Biochemist: This site on NsrR, an HTH-type transcriptional regulator from Geobacillus kaustophilus, mixes leucines with glutamates, arginines and an aspartate. How does a minibinder cover the greasy parts without stranding charges away from water?

The target is MQLTNYTEYALRVLLFLGALDEEEKTNIKDIAAAFSISEHHLSKIVYELGKLGYIETIRGRNGGIRLAKRPAEIVIGAVVRETEENLSLVECFAAHGNECVLTPVCRLRFALHEALEAFLRVLDAYTLADLLEDRASLRSLLKERRG

The starting binder is RPYREIVREPVPPEVRRDREFRRVLREARRYARRNRGELIIAFNGYALEYGRPERSEAYSLSRGYRAIVYIYRDRDGRIVVVLVVVPVPR

Predicted starting complex, target first:
Amino acid sequence: MQLTNYTEYALRVLLFLGALDEEEKTNIKDIAAAFSISEHHLSKIVYELGKLGYIETIRGRNGGIRLAKRPAEIVIGAVVRETEENLSLVECFAAHGNECVLTPVCRLRFALHEALEAFLRVLDAYTLADLLEDRASLRSLLKERRG
Amino acid sequence: RPYREIVREPVPPEVRRDREFRRVLREARRYARRNRGELIIAFNGYALEYGRPERSEAYSLSRGYRAIVYIYRDRDGRIVVVLVVVPVPR
Repeated sequence: MQLTNYTEYALRVLLFLGALDEEEKTNIKDIAAAFSISEHHLSKIVYELGKLGYIETIRGRNGGIRLAKRPAEIVIGAVVRETEENLSLVECFAAHGNECVLTPVCRLRFALHEALEAFLRVLDAYTLADLLEDRASLRSLLKERRG
Repeated sequence: RPYREIVREPVPPEVRRDREFRRVLREARRYARRNRGELIIAFNGYALEYGRPERSEAYSLSRGYRAIVYIYRDRDGRIVVVLVVVPVPR
């Protein structure tokens, strides 16, 4: 299983913003440079994260992009669920009632469902704050890549 | 259809007694009732049955737990509120 590029970059954007000091702001150009992605692709991600309530854009001379929630309020499992379109594996082959319980297809679906639940359970236990425990090292790496 | 409340996995007693959990549960019940939907309560995980959630909100609980409320819609367009409680690694 592989997360989409959209989800991966959404999480990277949140990490970049979480590594900023409280009054520090950034822009799309800095984030794009740090992760070597196009500003156009990043603009779409920033827009969607804004719709989801994770970031805000401040217009004007002192404007920029920053988190709209505290890092401890951003649950990684929630971000993944809100950005991945195809984590729902159960809607196919639902037409087989009792036979689904007794057939290999039904058992496989149960196993995959349990695996997905375990994957999301782990991520539901993490916040952005948990991933920022070594903020200083993360900031250094991100500043180095910005050039 | 009328409001339904489903307990997929009961939360531990210490979570049930938690003040913040009780507040979140009350709000989740109110939201689900107002929208003639369902409330699902789960502990230690919840698998996807309804695609992508429209919204989510997280709440810190005492004793190393987190509550997360996910708002979904089922195939009939009905609101499904999922309140999942997970243990938080120390």

Structural biologist: We can compare substitutions against the template, meaning the best design so far. The structures and binding outcomes are all computational estimates, and none has been measured.

Biochemist: What does R52K/Y70E do to the binder?

Structural biologist: It ranks worse. In the template, loop residue R52 lies against target E84 and forms a salt bridge with E85. Binder Y70, on a strand, covers target A78 and R81 and hydrogen-bonds to R81 and D124. The variant has no reliable placement. Glutamate may be repelled by D124, but I cannot separate the substitutions.

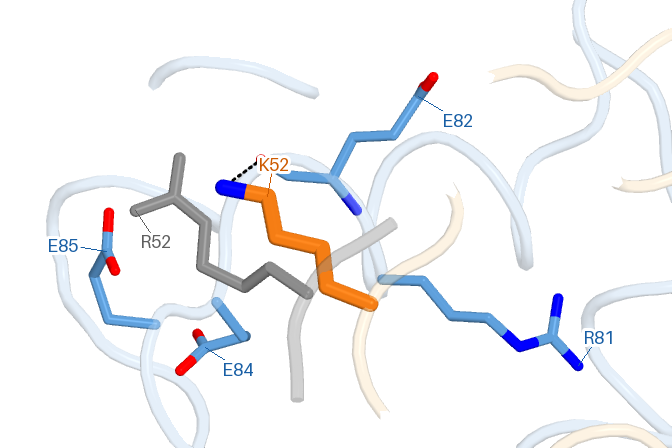
R52K near target R81, E82, E84 and E85, with the old side chain gray, the new one orange and target residues blue. Each close-up shows one of several predicted models, with close polar atoms joined by dashes; the text goes by what most predictions agree on, which may be fewer bonds.

Biochemist: And V88M, near the binder's C-terminus?

Structural biologist: Predicted affinity is essentially unchanged. Either side chain only grazes target A125, so the extra length apparently finds little to cover. Contacts appearing elsewhere bring no evident benefit.

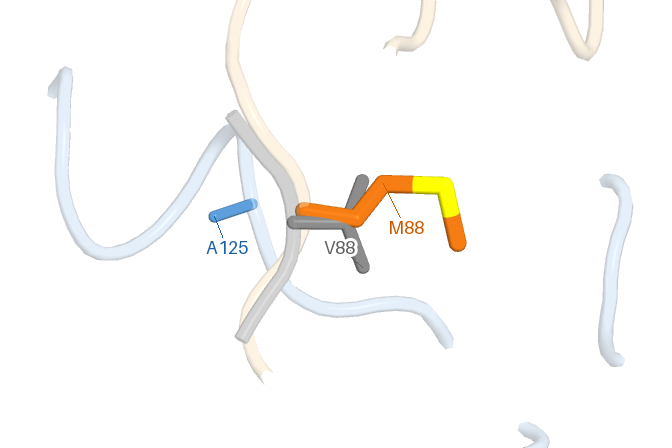
V88M beside target A125.

Biochemist: What about the loop substitutions N44G/L48I?

Structural biologist: The ranking stays about level. Isoleucine keeps leucine's nonpolar contact with target L87 and L120. Binder N44 rests against target R121, whereas glycine offers it a backbone hydrogen bond, possibly an even exchange.

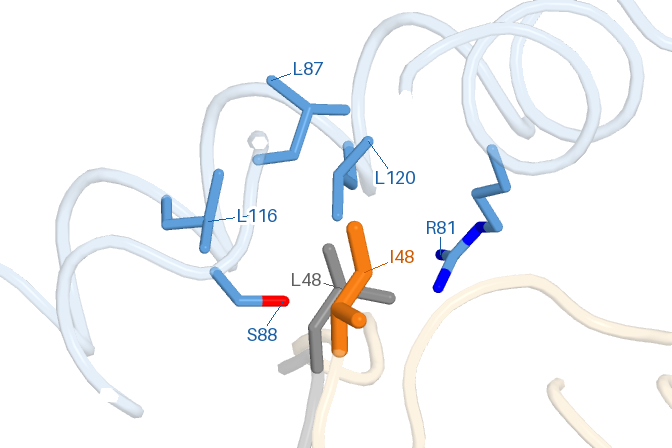
L48I among target R81, L87, S88, L116 and L120.

Biochemist: Suppose that loop takes A47I/L48G.

Structural biologist: It ranks about the same. Binder I47 retains contact with target H113 and E117 and reaches L116, but loses alanine's backbone hydrogen bond to E117. Glycine at 48 lets go of target L87 and L120. Gains and losses may cancel.

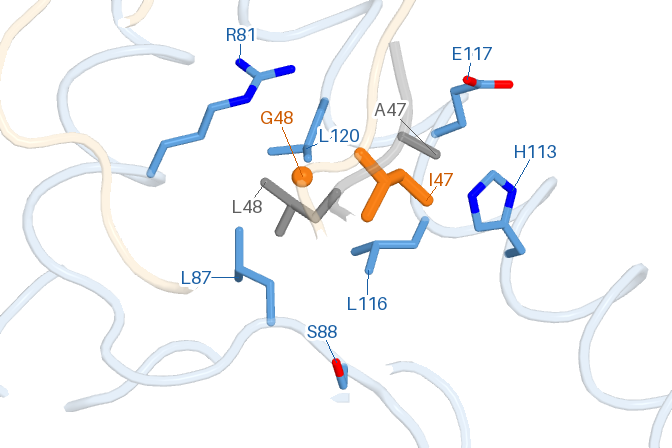
A47I/L48G with target R81, L87, S88, H113, L116, E117 and L120.

Biochemist: How does E57D/V88I fare?

Structural biologist: There is no real change in predicted affinity. On its strand, binder residue 57 only brushes target K69 with either acid, and binder I88 has no persistent partner. Both seem peripheral in this template.

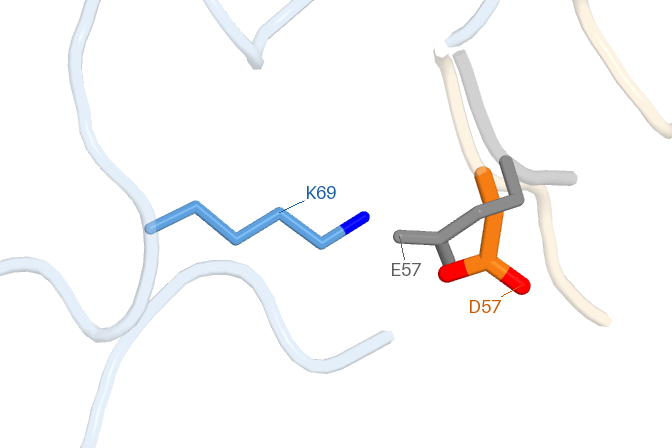
E57D beside target K69.

Biochemist: And V88I alone?

Structural biologist: Again the ranking holds, so the starting design remains the template. Isoleucine skims target A125, as valine and methionine do, suggesting that the choice among them matters little.

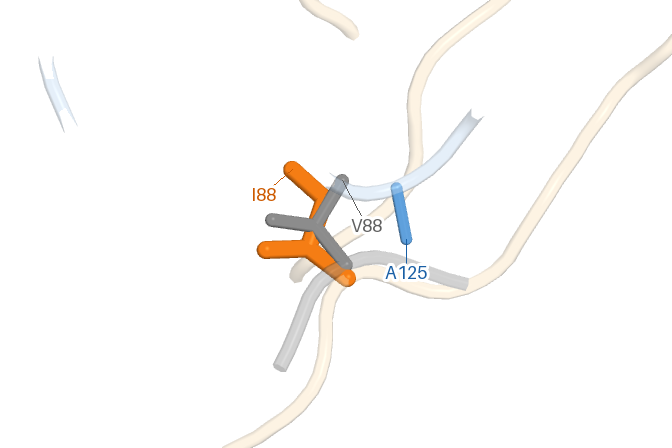
V88I beside target A125.

Biochemist: The next step is L48G/V86I. What happens?

Structural biologist: Predicted affinity increases, and this becomes the template. Binder V86, on a strand, sits against target D124; isoleucine, one carbon larger, also reaches A125. Glycine again gives up target L87 and L120. A snugger fit at 86 is plausible, as is a more flexible loop, but neither substitution appears alone.

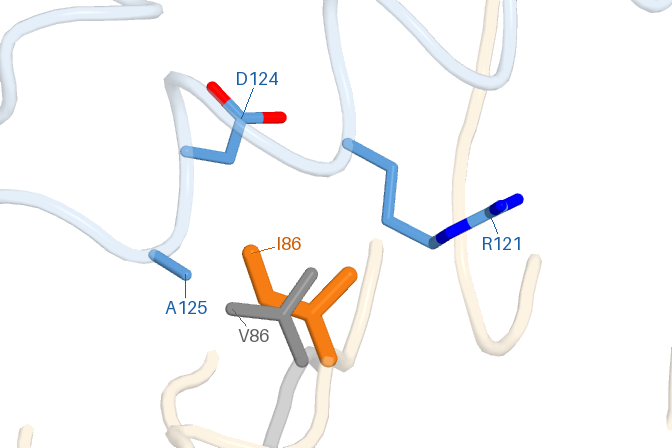
V86I near target R121, D124 and A125.

Biochemist: On that template, what comes of A47F/Y70F?

Structural biologist: It ranks better, and both substitutions carry forward. Binder A47 contacts target H113, L116 and E117. Phenylalanine extends to L87, S88 and L120, taking in the leucines that binder L48 used to cover. At binder 70, the ring stays against target A78 and R81, though the hydrogen bonds vanish with the hydroxyl. I suspect that burying the leucine patch helps, but the gain belongs to the pair.

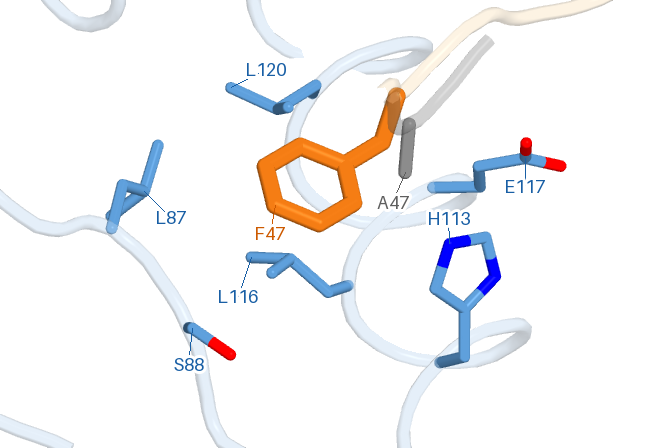
A47F among target L87, S88, H113, L116, E117 and L120.

Biochemist: What if F47L follows?

Structural biologist: Predicted affinity increases slightly, making this the template. Leucine relinquishes target L87 and S88 but keeps H113, L116, E117 and L120. Its backbone now hydrogen-bonds to H113 as well as E117. The smaller hydrophobe may let the loop settle better against that helix.

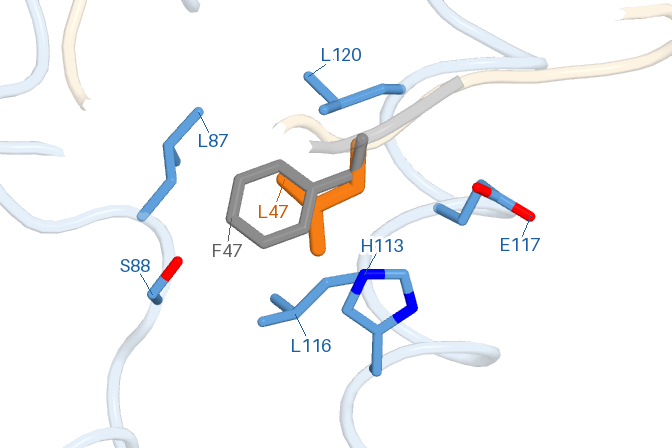
F47L among target L87, S88, H113, L116, E117 and L120.

Biochemist: How about N44G/I86L?

Structural biologist: That ranks far worse. Glycine keeps the backbone hydrogen bond to target R121 but loses asparagine's packing there, and binder L47 loses its backbone bond to target E117. Binder L86 touches target D124 and A125, while I86 in this template touches only D124. These contacts hardly explain so large a drop. N44G is tolerated alongside L48I earlier, so either branching at 86 matters or the loop, now carrying G48, may become too flexible.

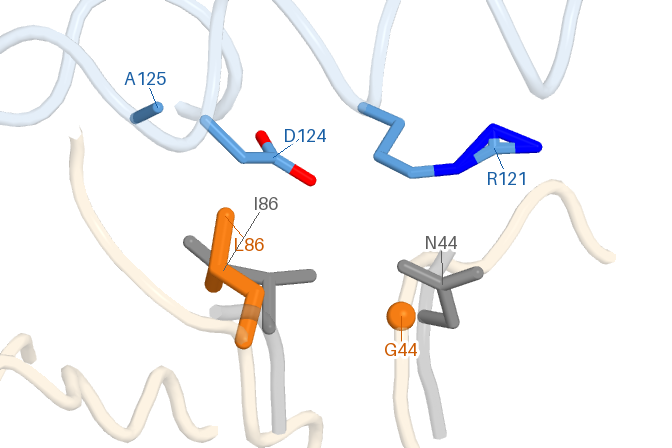
N44G/I86L with target R121, D124 and A125.

Biochemist: What is the result of N44D/L47K?

Structural biologist: Predicted affinity decreases sharply. No trustworthy bound arrangement emerges, so the new contacts are unknown. Aspartate might seem suited to target R121, and lysine to E117, but binder L47 also covers target L116 and L120. Placing a charge there could be costly, though N44D may contribute.

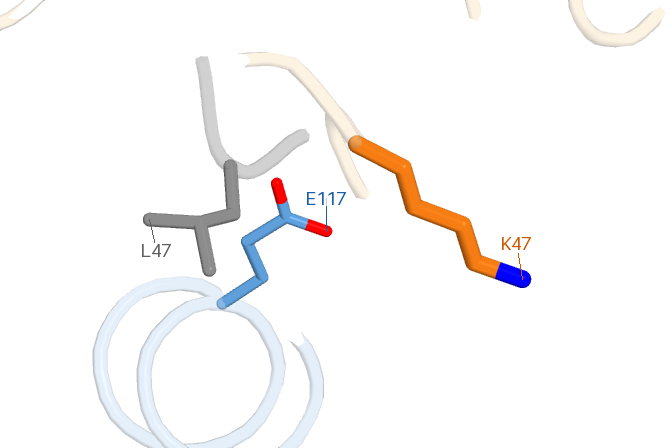
L47K near target E117, with the old binder overlaid on the new pose.

Biochemist: And R63N, in another binder loop?

Structural biologist: The ranking scarcely moves, and the template stays. Neither arginine nor asparagine engages the target consistently, which probably explains why the charge is dispensable.

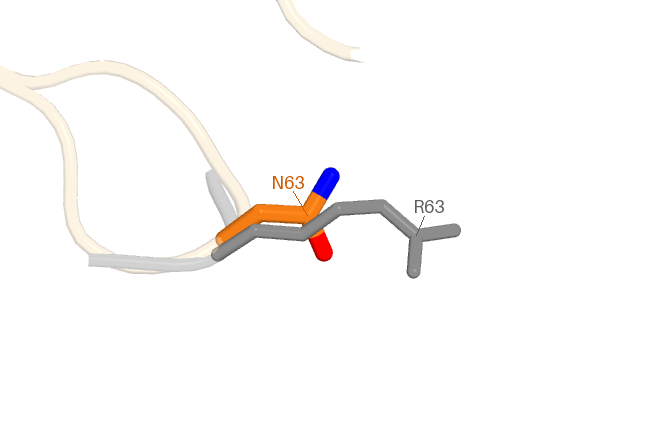
R63N, with no target residue close enough to draw.

Biochemist: Where does G45H/I68K land?

Structural biologist: It ranks much worse. Binder G45, in the loop, lightly touches target E117 and R121, while strand residue I68 leans on target D124. The variant cannot be placed with confidence. Histidine might crowd the loop, or lysine might sacrifice useful packing despite the nearby acid.

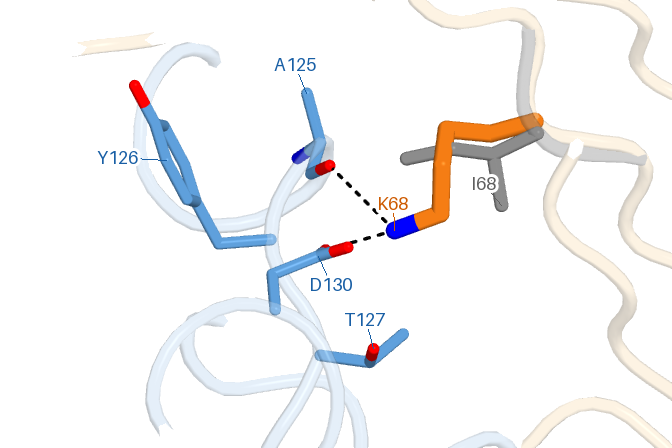
I68K with target A125, Y126, T127 and D130, with the old binder overlaid on the new pose.

Biochemist: What about R55N/E57I, within one strand?

Structural biologist: There is a large decrease in predicted affinity. Binder R55 only grazes target E82, but in this template binder E57 forms a salt bridge with target K69, which isoleucine cannot make. That loss is a plausible cause, although the variant has no dependable pose and R55N could also matter.

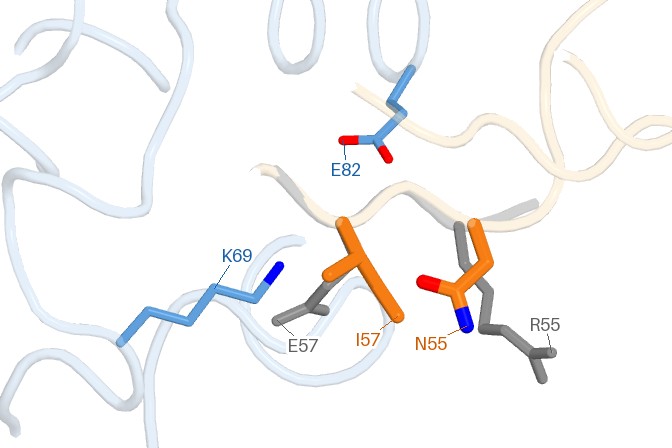
R55N/E57I near target K69 and E82.

Biochemist: Which design is best overall?

Structural biologist: The one carrying A47L/L48G/Y70F/V86I. It ranks far better than the start, with moderate confidence in its predicted interface.

Its sequence is RPYREIVREPVPPEVRRDREFRRVLREARRYARRNRGELIIAFNGYLGEYGRPERSEAYSLSRGYRAIVFIYRDRDGRIVVVLVVIPVPR

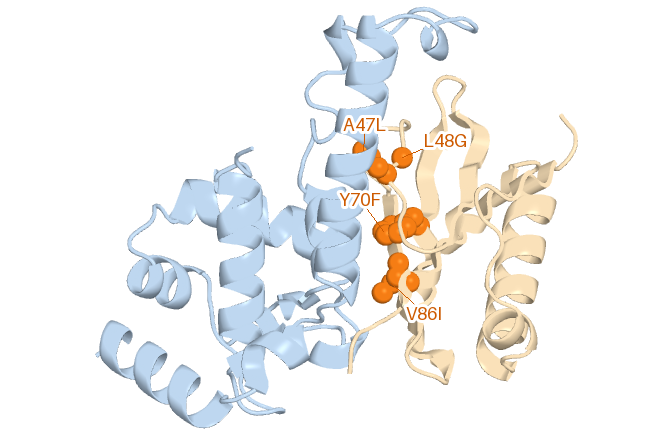
The whole final complex, with the target pale blue, the binder pale orange and side chains that differ from the start as orange spheres.

Biochemist: So what does this target want from a binder?

Structural biologist: The predictions favor a hydrophobe at binder 47, leucine slightly ahead of phenylalanine, covering target L116 and L120 while its backbone bonds to H113 and E117. Alongside it they favor glycine at 48, phenylalanine at 70 against target A78 and R81, and isoleucine at 86 against target D124, although each arrives with another substitution. Binder I68 also stays against D124.

Around that packing, the favored design keeps polar partners: binder N44 with target R121, R52 with E85, S56 with E82, E57 with K69, and R66 with the backbone of D124 and A125. Binder positions 63 and 88 seem indifferent to the substitutions tried.

The predictions disfavor the paired substitutions that put charge at binder 47, 68 or 70, remove it from 55 and 57, or combine G44 with L86. They favor keeping the packed positions nonpolar, even beside charged target residues, and preserving the salt bridges around them.